Biochemist: A tryptophan on one of the target's strands lies in the middle of the site. The target is the bacterial Immunity protein 70, or possibly one domain of it: MSVGLMVGYNWWTIGEGSLFNSFFSTIFIRLENNEWGSRYPVIMNKLYWGDVPFESVERGIEELLSIIEELKKFLPQDVIWDFEDLSLTPPWGNNIAEHITNLSHYFITSSGKDLIEVLLTSFRFALEHGQNVSVKSI

The starting design is an 84-residue minibinder: DVDFEAVLAELNDDERAMLEQAIQEPDFVEHANALTNMAVNGGDIGDFMDLFEAMVKEYGEKYGSQVVMEQMLEKMVKFALENQ

Predicted starting complex, target first:
Amino acid sequence: MSVGLMVGYNWWTIGEGSLFNSFFSTIFIRLENNEWGSRYPVIMNKLYWGDVPFESVERGIEELLSIIEELKKFLPQDVIWDFEDLSLTPPWGNNIAEHITNLSHYFITSSGKDLIEVLLTSFRFALEHGQNVSVKSI
Amino acid sequence: DVDFEAVLAELNDDERAMLEQAIQEPDFVEHANALTNMAVNGGDIGDFMDLFEAMVKEYGEKYGSQVVMEQMLEKMVKFALENQ
């Protein structure tokens, strides 16, 4: 099963749902102190559930930029793989490329791109074109 | 938007039967529209290939043949490129 972002008839690949879940899990635990959506409601309460209406896209971009700045404060080992089972760890373990020094650029799509940059690109496209952002599985 | 009726005319019997089933699923229609739009309007080639491969795998398995699904999707994309 492959997860991606759809804006109109444009697709951006994310990859495994587990990777995407780890992104939300890390925000929940590290940035929101176990209070889901308390700081980043567009990302956590709309994108997480698969649909960001156009009216929320600009706020979502602001949230993603703040998430990037906050994640710079965390080491790769601070990642949360699954908020529902904190004993789980990423399948790659500590095999992390040397240039990945913090969590702001830690999440890599199946096509090798920075996940948060893919999100920003798709949200900016949606803002420019007056469209929603949807999460789709195939 | 894909002109599915026109595409059906280009397909062999197996491909046509498969597409007739698949277009009844809204998710397939949405992904097919994205695939052809990206081919025609210059979407990211990596994302296009990822979507194509995911569609072949998942819809091919669902409708009984990844080979027929692949052939059908190739013809659909070719048709869109030739009729833009």
């Amino acid at each position: 099963m492959s997860v991606g972002l759809m804006v109109g008839y444009n697709w951006w690949t994310i990859g495994e749902g587990s990777l995407f879940n780890s992104f939300f899990s890390t925000i929940f635990i590290r940035l929101e102190n176990n209070e889901w959506g308390s700081r980043y409601p567009v990302i956590m309460n709309k994108l997480y559930w698969g649909d960001v209406p156009f009216e929320s896209v600009e706020r979502g971009i602001e949230e993603l930029l703040s998430i990037i700045e906050e994640l710079k404060k965390f080491l790769p080992q601070d990642v949360i793989w699954d908020f529902e089972d904190l004993s789980l760890t990423p399948p790659w373990g500590n095999n992390i490329a040397e240039h990945i020094t913090n969590l702001s650029h830690y999440f890599i799509t199946s096509s090798g791109k920075d996940l948060i940059e893919v999100l920003l690109t798709s949200f900016r496209f949606a803002l420019e074109h007056g469209q929603n952002v949807s999460v789709k599985s195939i | 938007d894909v002109d599915f009726e026109a595409v059906l005319a280009e397909l062999n019997d197996d491909e046509r039967a498969m597409l007739e089933q698949a277009i009844q699923e809204p998710d397939f229609v949405e992904h097919a529209n994205a695939l052809t739009n990206m081919a025609v309007n210059g979407g990211d080639i990596g994302d296009f290939m990822d979507l194509f491969e995911a569609m072949v795998k998942e819809y091919g398995e669902k409708y009984g043949s990844q080979v027929v699904m692949e052939q059908m999707l190739e013809k659909m994309v070719k048709f869109a490129l030739e009729n833009q």

Structural biologist: That is the target's Trp11, which meets the binder's third and fourth helices. All structures and binding changes here come from computation, with nothing measured in a lab. Each round is compared with the reference, the best design so far.

Biochemist: Binder Asp50, in helix 4, hydrogen-bonds to target Thr13 and rests against it. Does D50S make the binder less effective?

Structural biologist: No, it is predicted to be about equally effective. Serine still touches Thr13 without the hydrogen bond, so that bond seems dispensable.

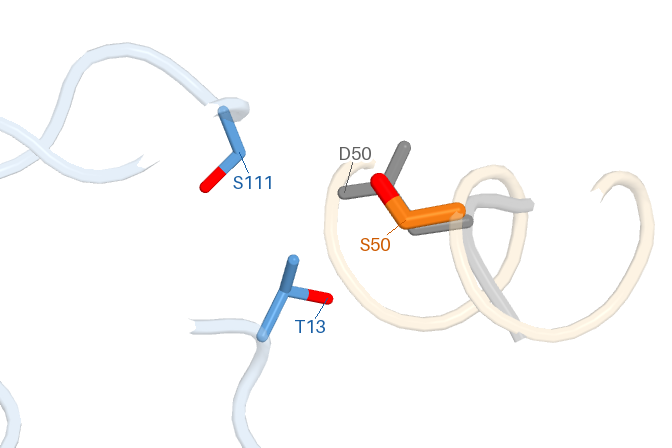
D50S near target Thr13 and Ser111, with the old side chain gray, the new one orange and target residues blue. Each close-up shows one of several predicted models, with close polar atoms joined by dashes; the text follows the consensus of the predictions, so the two can differ.

Biochemist: Binder His31, in helix 3, lies against target Trp11 and Ile138. Should H31N be avoided?

Structural biologist: Yes, predicted binding drops. Asparagine only grazes target Met6 and Ile138, the binder shifts, and its Asn33 loses a hydrogen bond to target Tyr9. A small polar group probably covers this hydrophobic patch poorly.

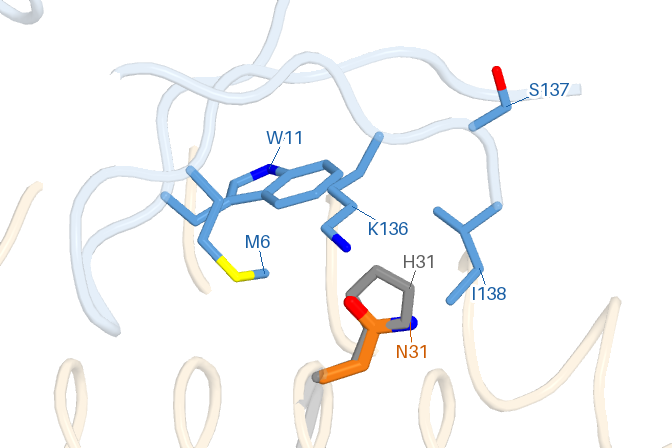
H31N with target Met6, Trp11, Lys136, Ser137 and Ile138.

Biochemist: In the same helix, Asn37 leans on target Tyr9 and hydrogen-bonds to its backbone and to Asn10. True or false: N37E binds less tightly.

Structural biologist: True, and the predicted loss is large. No reliable binding arrangement emerges, so new contacts can't be read. An amide both donates and accepts hydrogen bonds, whereas charged glutamate only accepts, which may be the trouble.

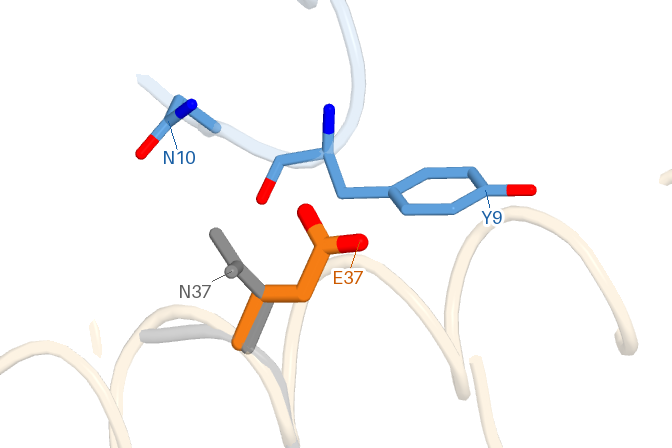
N37E laid onto the earlier design's pose, beside target Tyr9 and Asn10.

Biochemist: The binder's N-terminal Asp1 hydrogen-bonds to target Tyr9. Does D1E weaken binding?

Structural biologist: No, the prediction hardly moves. Glutamate keeps the bond and adds packing against Tyr9, while binder Asn33 loses its own bond there. Either acid seems to serve.

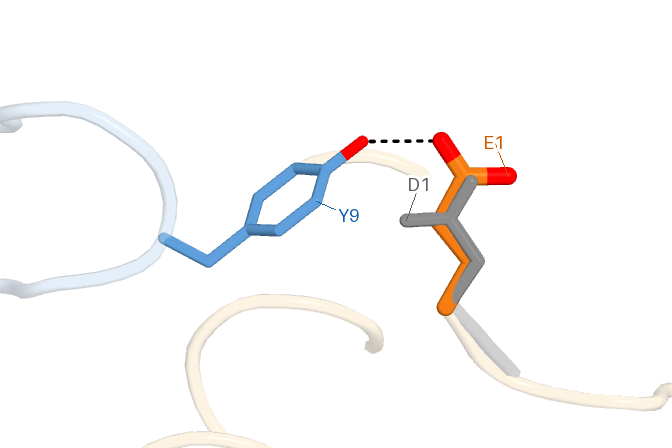
D1E beside target Tyr9.

Biochemist: Glu58, in binder helix 4, touches target Ile138. Should E58L be avoided?

Structural biologist: Not necessarily; it's computed to be neutral. Leucine also touches Ile138, but binder His31 leaves target Trp11 and binder Tyr59 leaves Ile138, perhaps offsetting any hydrophobic gain.

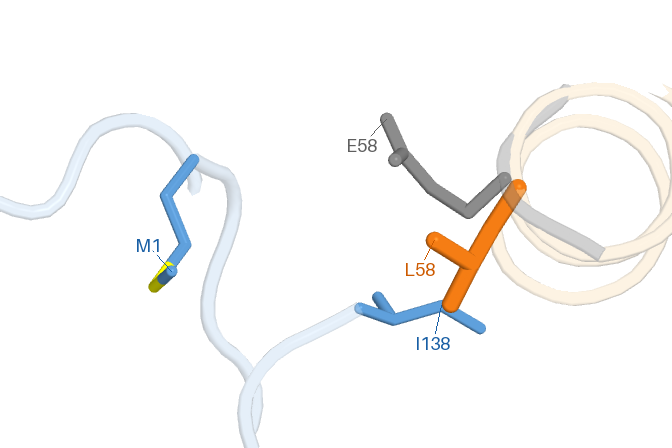
E58L with target Met1 and Ile138.

Biochemist: Leu51, also in helix 4, sits against target Trp11. True or false: L51E binds less tightly.

Structural biologist: True, far less tightly in the prediction. Glutamate finds no lasting contact and the binder moves, breaking its Glu30 salt bridge to target Lys136 and its Asn33 contacts with Tyr9. Burying a charge against the tryptophan is probably too costly.

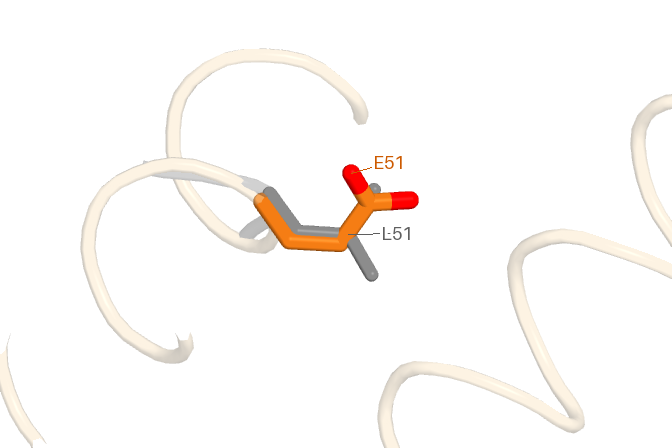
L51E with the old binder laid onto the new pose, where no target residue is near enough to draw.

Biochemist: One turn along, binder Ala54 touches target Ile138. Does A54G make the binder less effective?

Structural biologist: No, it's modelled as about equal. Glycine just brushes Ile138, and binder Asn33 loses its bond to Tyr9. The alanine's methyl apparently contributes little.

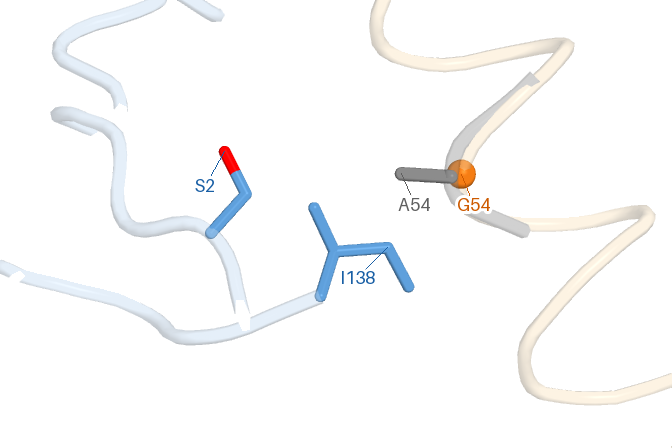
A54G with target Ser2 and Ile138.

Biochemist: Asn33 itself, in helix 3, both packs against target Tyr9 and hydrogen-bonds to it. Should N33P be avoided?

Structural biologist: Yes, expected binding falls. Proline keeps only the packing, and binder Asp47 comes off target Trp11. Lacking a backbone NH, proline probably strains the helix.

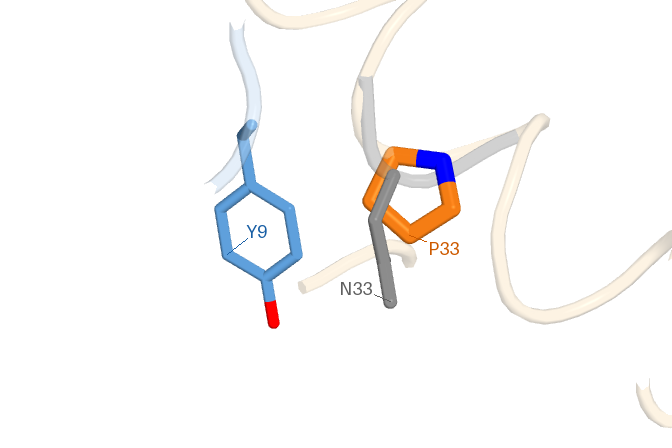
N33P beside target Tyr9.

Biochemist: Next door, binder Ala34 nestles against target Met6 and Tyr9. True or false: A34I binds less tightly.

Structural biologist: True, as predicted. Isoleucine also reaches target Asn10, but binder His31 leaves Trp11, and binder Asn33 and Asn37 lose their bonds to Tyr9 and Asn10, respectively. It looks too bulky for the space.

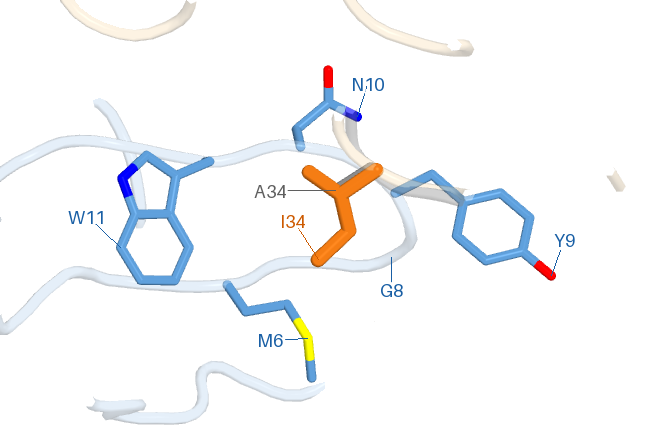
A34I with target Met6, Gly8, Tyr9, Asn10 and Trp11.

Biochemist: Back to binder Asn33, with its packing and hydrogen bond at target Tyr9. Does N33K make the binder less effective?

Structural biologist: No, it's predicted to be more effective, and N33K becomes the reference. Lysine lies against Tyr9 without the hydrogen bond, and binder Asp1 loses its bond too. The contacts don't explain the gain, though lysine suits a helix better than asparagine or proline does.

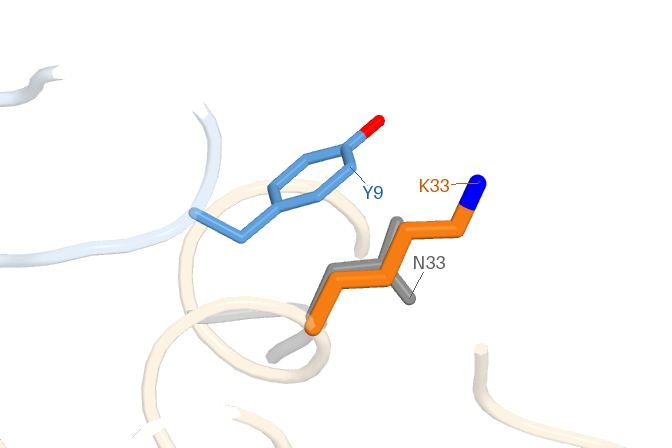
N33K beside target Tyr9.

Biochemist: In this reference, Met38 of helix 3 contacts target Asn10 and Trp11. Should M38Y be avoided?

Structural biologist: Yes, predicted binding drops sharply. Tyrosine retains only Trp11. Binder Asp44 gains packing with target Lys113, but binder Ala34 leaves Met6 and Tyr9, and Asp47 leaves Trp11. A rigid ring may not fit where flexible methionine does.

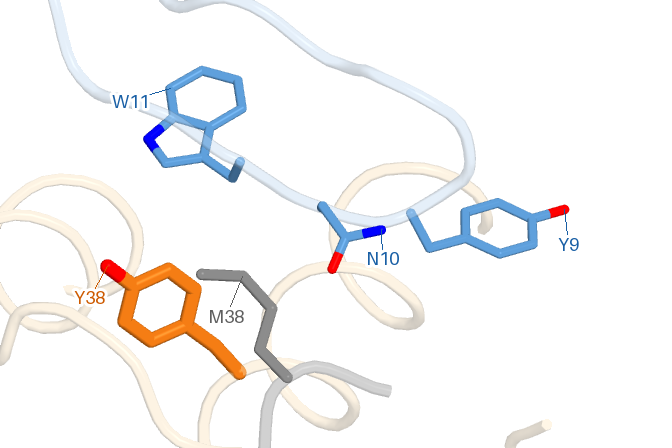
M38Y with target Tyr9, Asn10 and Trp11.

Biochemist: Asp44, in the loop between those helices, forms a salt bridge with target Lys113. True or false: D44N binds less tightly.

Structural biologist: True, by a wide computed margin. Asparagine still hydrogen-bonds to Lys113, while binder Ala34 loses target Met6 and Met38 loses Asn10. The shape is nearly unchanged, so the charge is probably what matters.

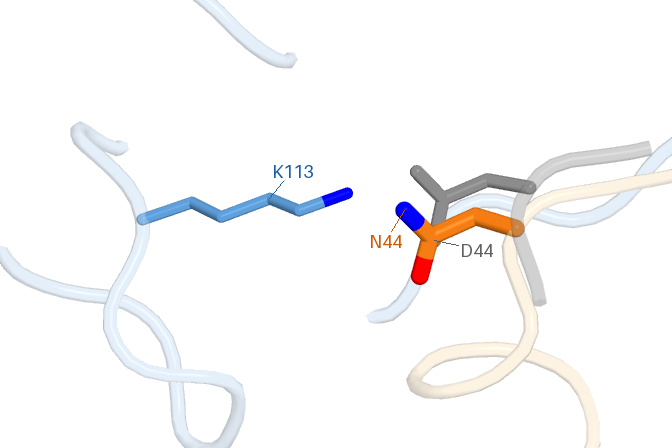
D44N beside target Lys113.

Biochemist: Binder His31 still rests on target Trp11 and Ile138. Does H31F weaken binding?

Structural biologist: No, it strengthens predicted binding, and the reference now carries N33K and H31F. Phenylalanine keeps both contacts and adds target Met6 and Lys136. A larger, nonpolar ring seems to fill the patch that asparagine left uncovered.

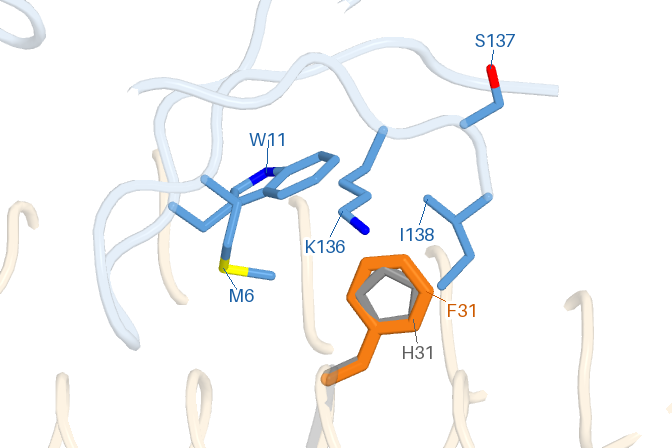
H31F with target Met6, Trp11, Lys136, Ser137 and Ile138.

Biochemist: Binder Leu51 also lies on target Trp11. Should L51F be avoided?

Structural biologist: Yes, modelled binding declines. The ring touches Trp11 and Ile138, but binder Phe31 and Asp47 both lose Trp11. Asp47 also trades a hydrogen bond to target Thr13 for one to Ser111, and now packs against Thr13. Phenylalanine probably crowds its neighbours, so size matters here as well as hydrophobicity.

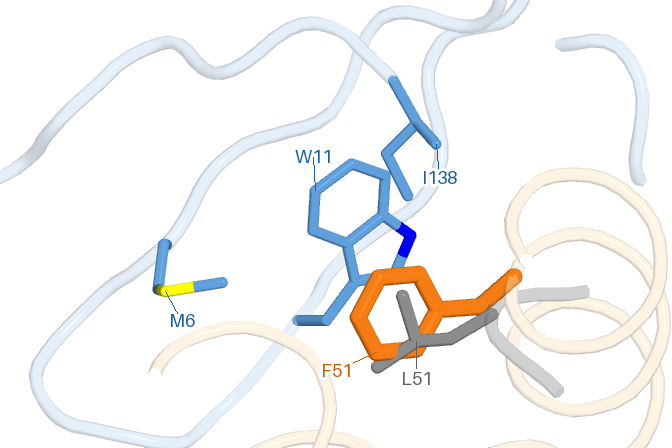
L51F with target Met6, Trp11 and Ile138.

Biochemist: Binder Ala54 has that contact with target Ile138. True or false: A54F binds less tightly.

Structural biologist: False; predicted binding is roughly equal. Phenylalanine takes up Ile138 while binder Met55 loses it. Binder Phe31 and Asp47 leave Trp11, and Asp47 settles against Thr13. With glycine also neutral, this position seems indifferent to size.

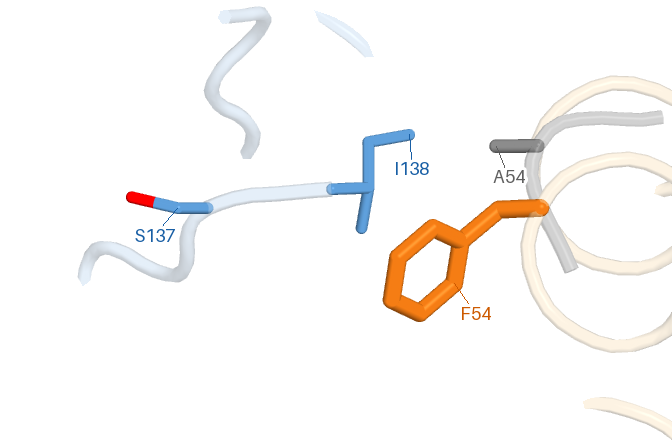
A54F with target Ser137 and Ile138.

Biochemist: Binder Asp50 still touches and hydrogen-bonds to target Thr13. Does D50Q make the binder less effective?

Structural biologist: No, the two are computed to be about level. Glutamine touches Thr13 and Ser110, bonding to the latter's side chain and backbone. Binder Asp47 gains Thr13 packing and a bond to Ser111, but loses Trp11 and its bond to the Thr13 backbone. These exchanges apparently cancel.

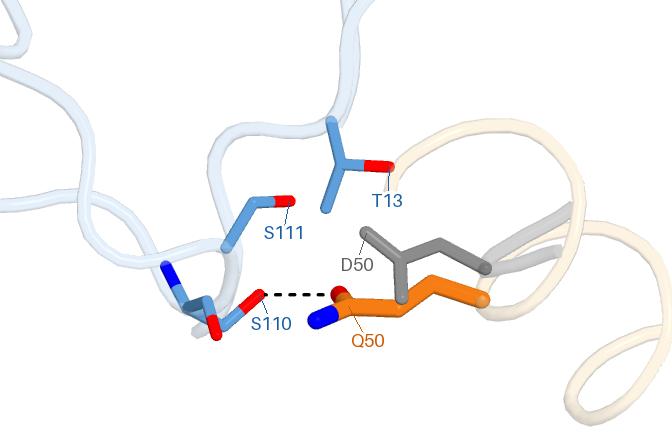
D50Q with target Thr13, Ser110 and Ser111.

Biochemist: Binder Ala34 sits against target Met6 and Tyr9. Should A34V be avoided?

Structural biologist: Not necessarily; it's neutral in the prediction. Valine adds target Asn10 and Trp11, while binder Asn37 loses its bond to Asn10. Being smaller than isoleucine, it may just fit, although the two were compared with different references.

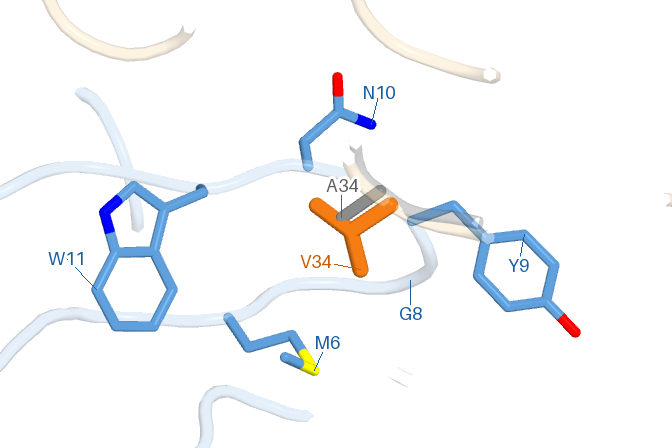
A34V with target Met6, Gly8, Tyr9, Asn10 and Trp11.

Biochemist: Which design is best overall?

Structural biologist: The one carrying H31F and N33K, which has a confidently modelled interface and is predicted to bind far better than the start: DVDFEAVLAELNDDERAMLEQAIQEPDFVEFAKALTNMAVNGGDIGDFMDLFEAMVKEYGEKYGSQVVMEQMLEKMVKFALENQ

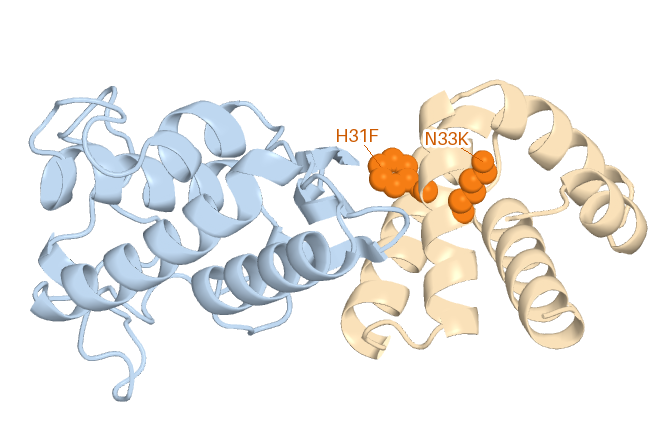
The final complex, with the target pale blue, the binder pale orange and the changed side chains as orange spheres.

Biochemist: What does this target want from a binder?

Structural biologist: The predictions favor well-fitted hydrophobic cover for target Met6, Trp11 and Ile138, using binder Phe31, flexible Met38 and medium-sized Leu51. Around that, they favor an amide at binder position 37 for target Tyr9 and Asn10, lysine at 33 against Tyr9, and a negative charge at 44 for Lys113. Binder Glu30 and Asp47 also form salt bridges, to target Lys136 and Lys113, but neither was varied.

Binder position 34 does best with something small, while 1, 50, 54 and 58 tolerate the changes tried. The predictions argue against acids at 37 or 51, asparagine at 31 or 44, proline at 33, isoleucine at 34, and aromatic rings at 38 or 51. Extra contacts from one side chain often bring no predicted gain when its neighbours lose theirs.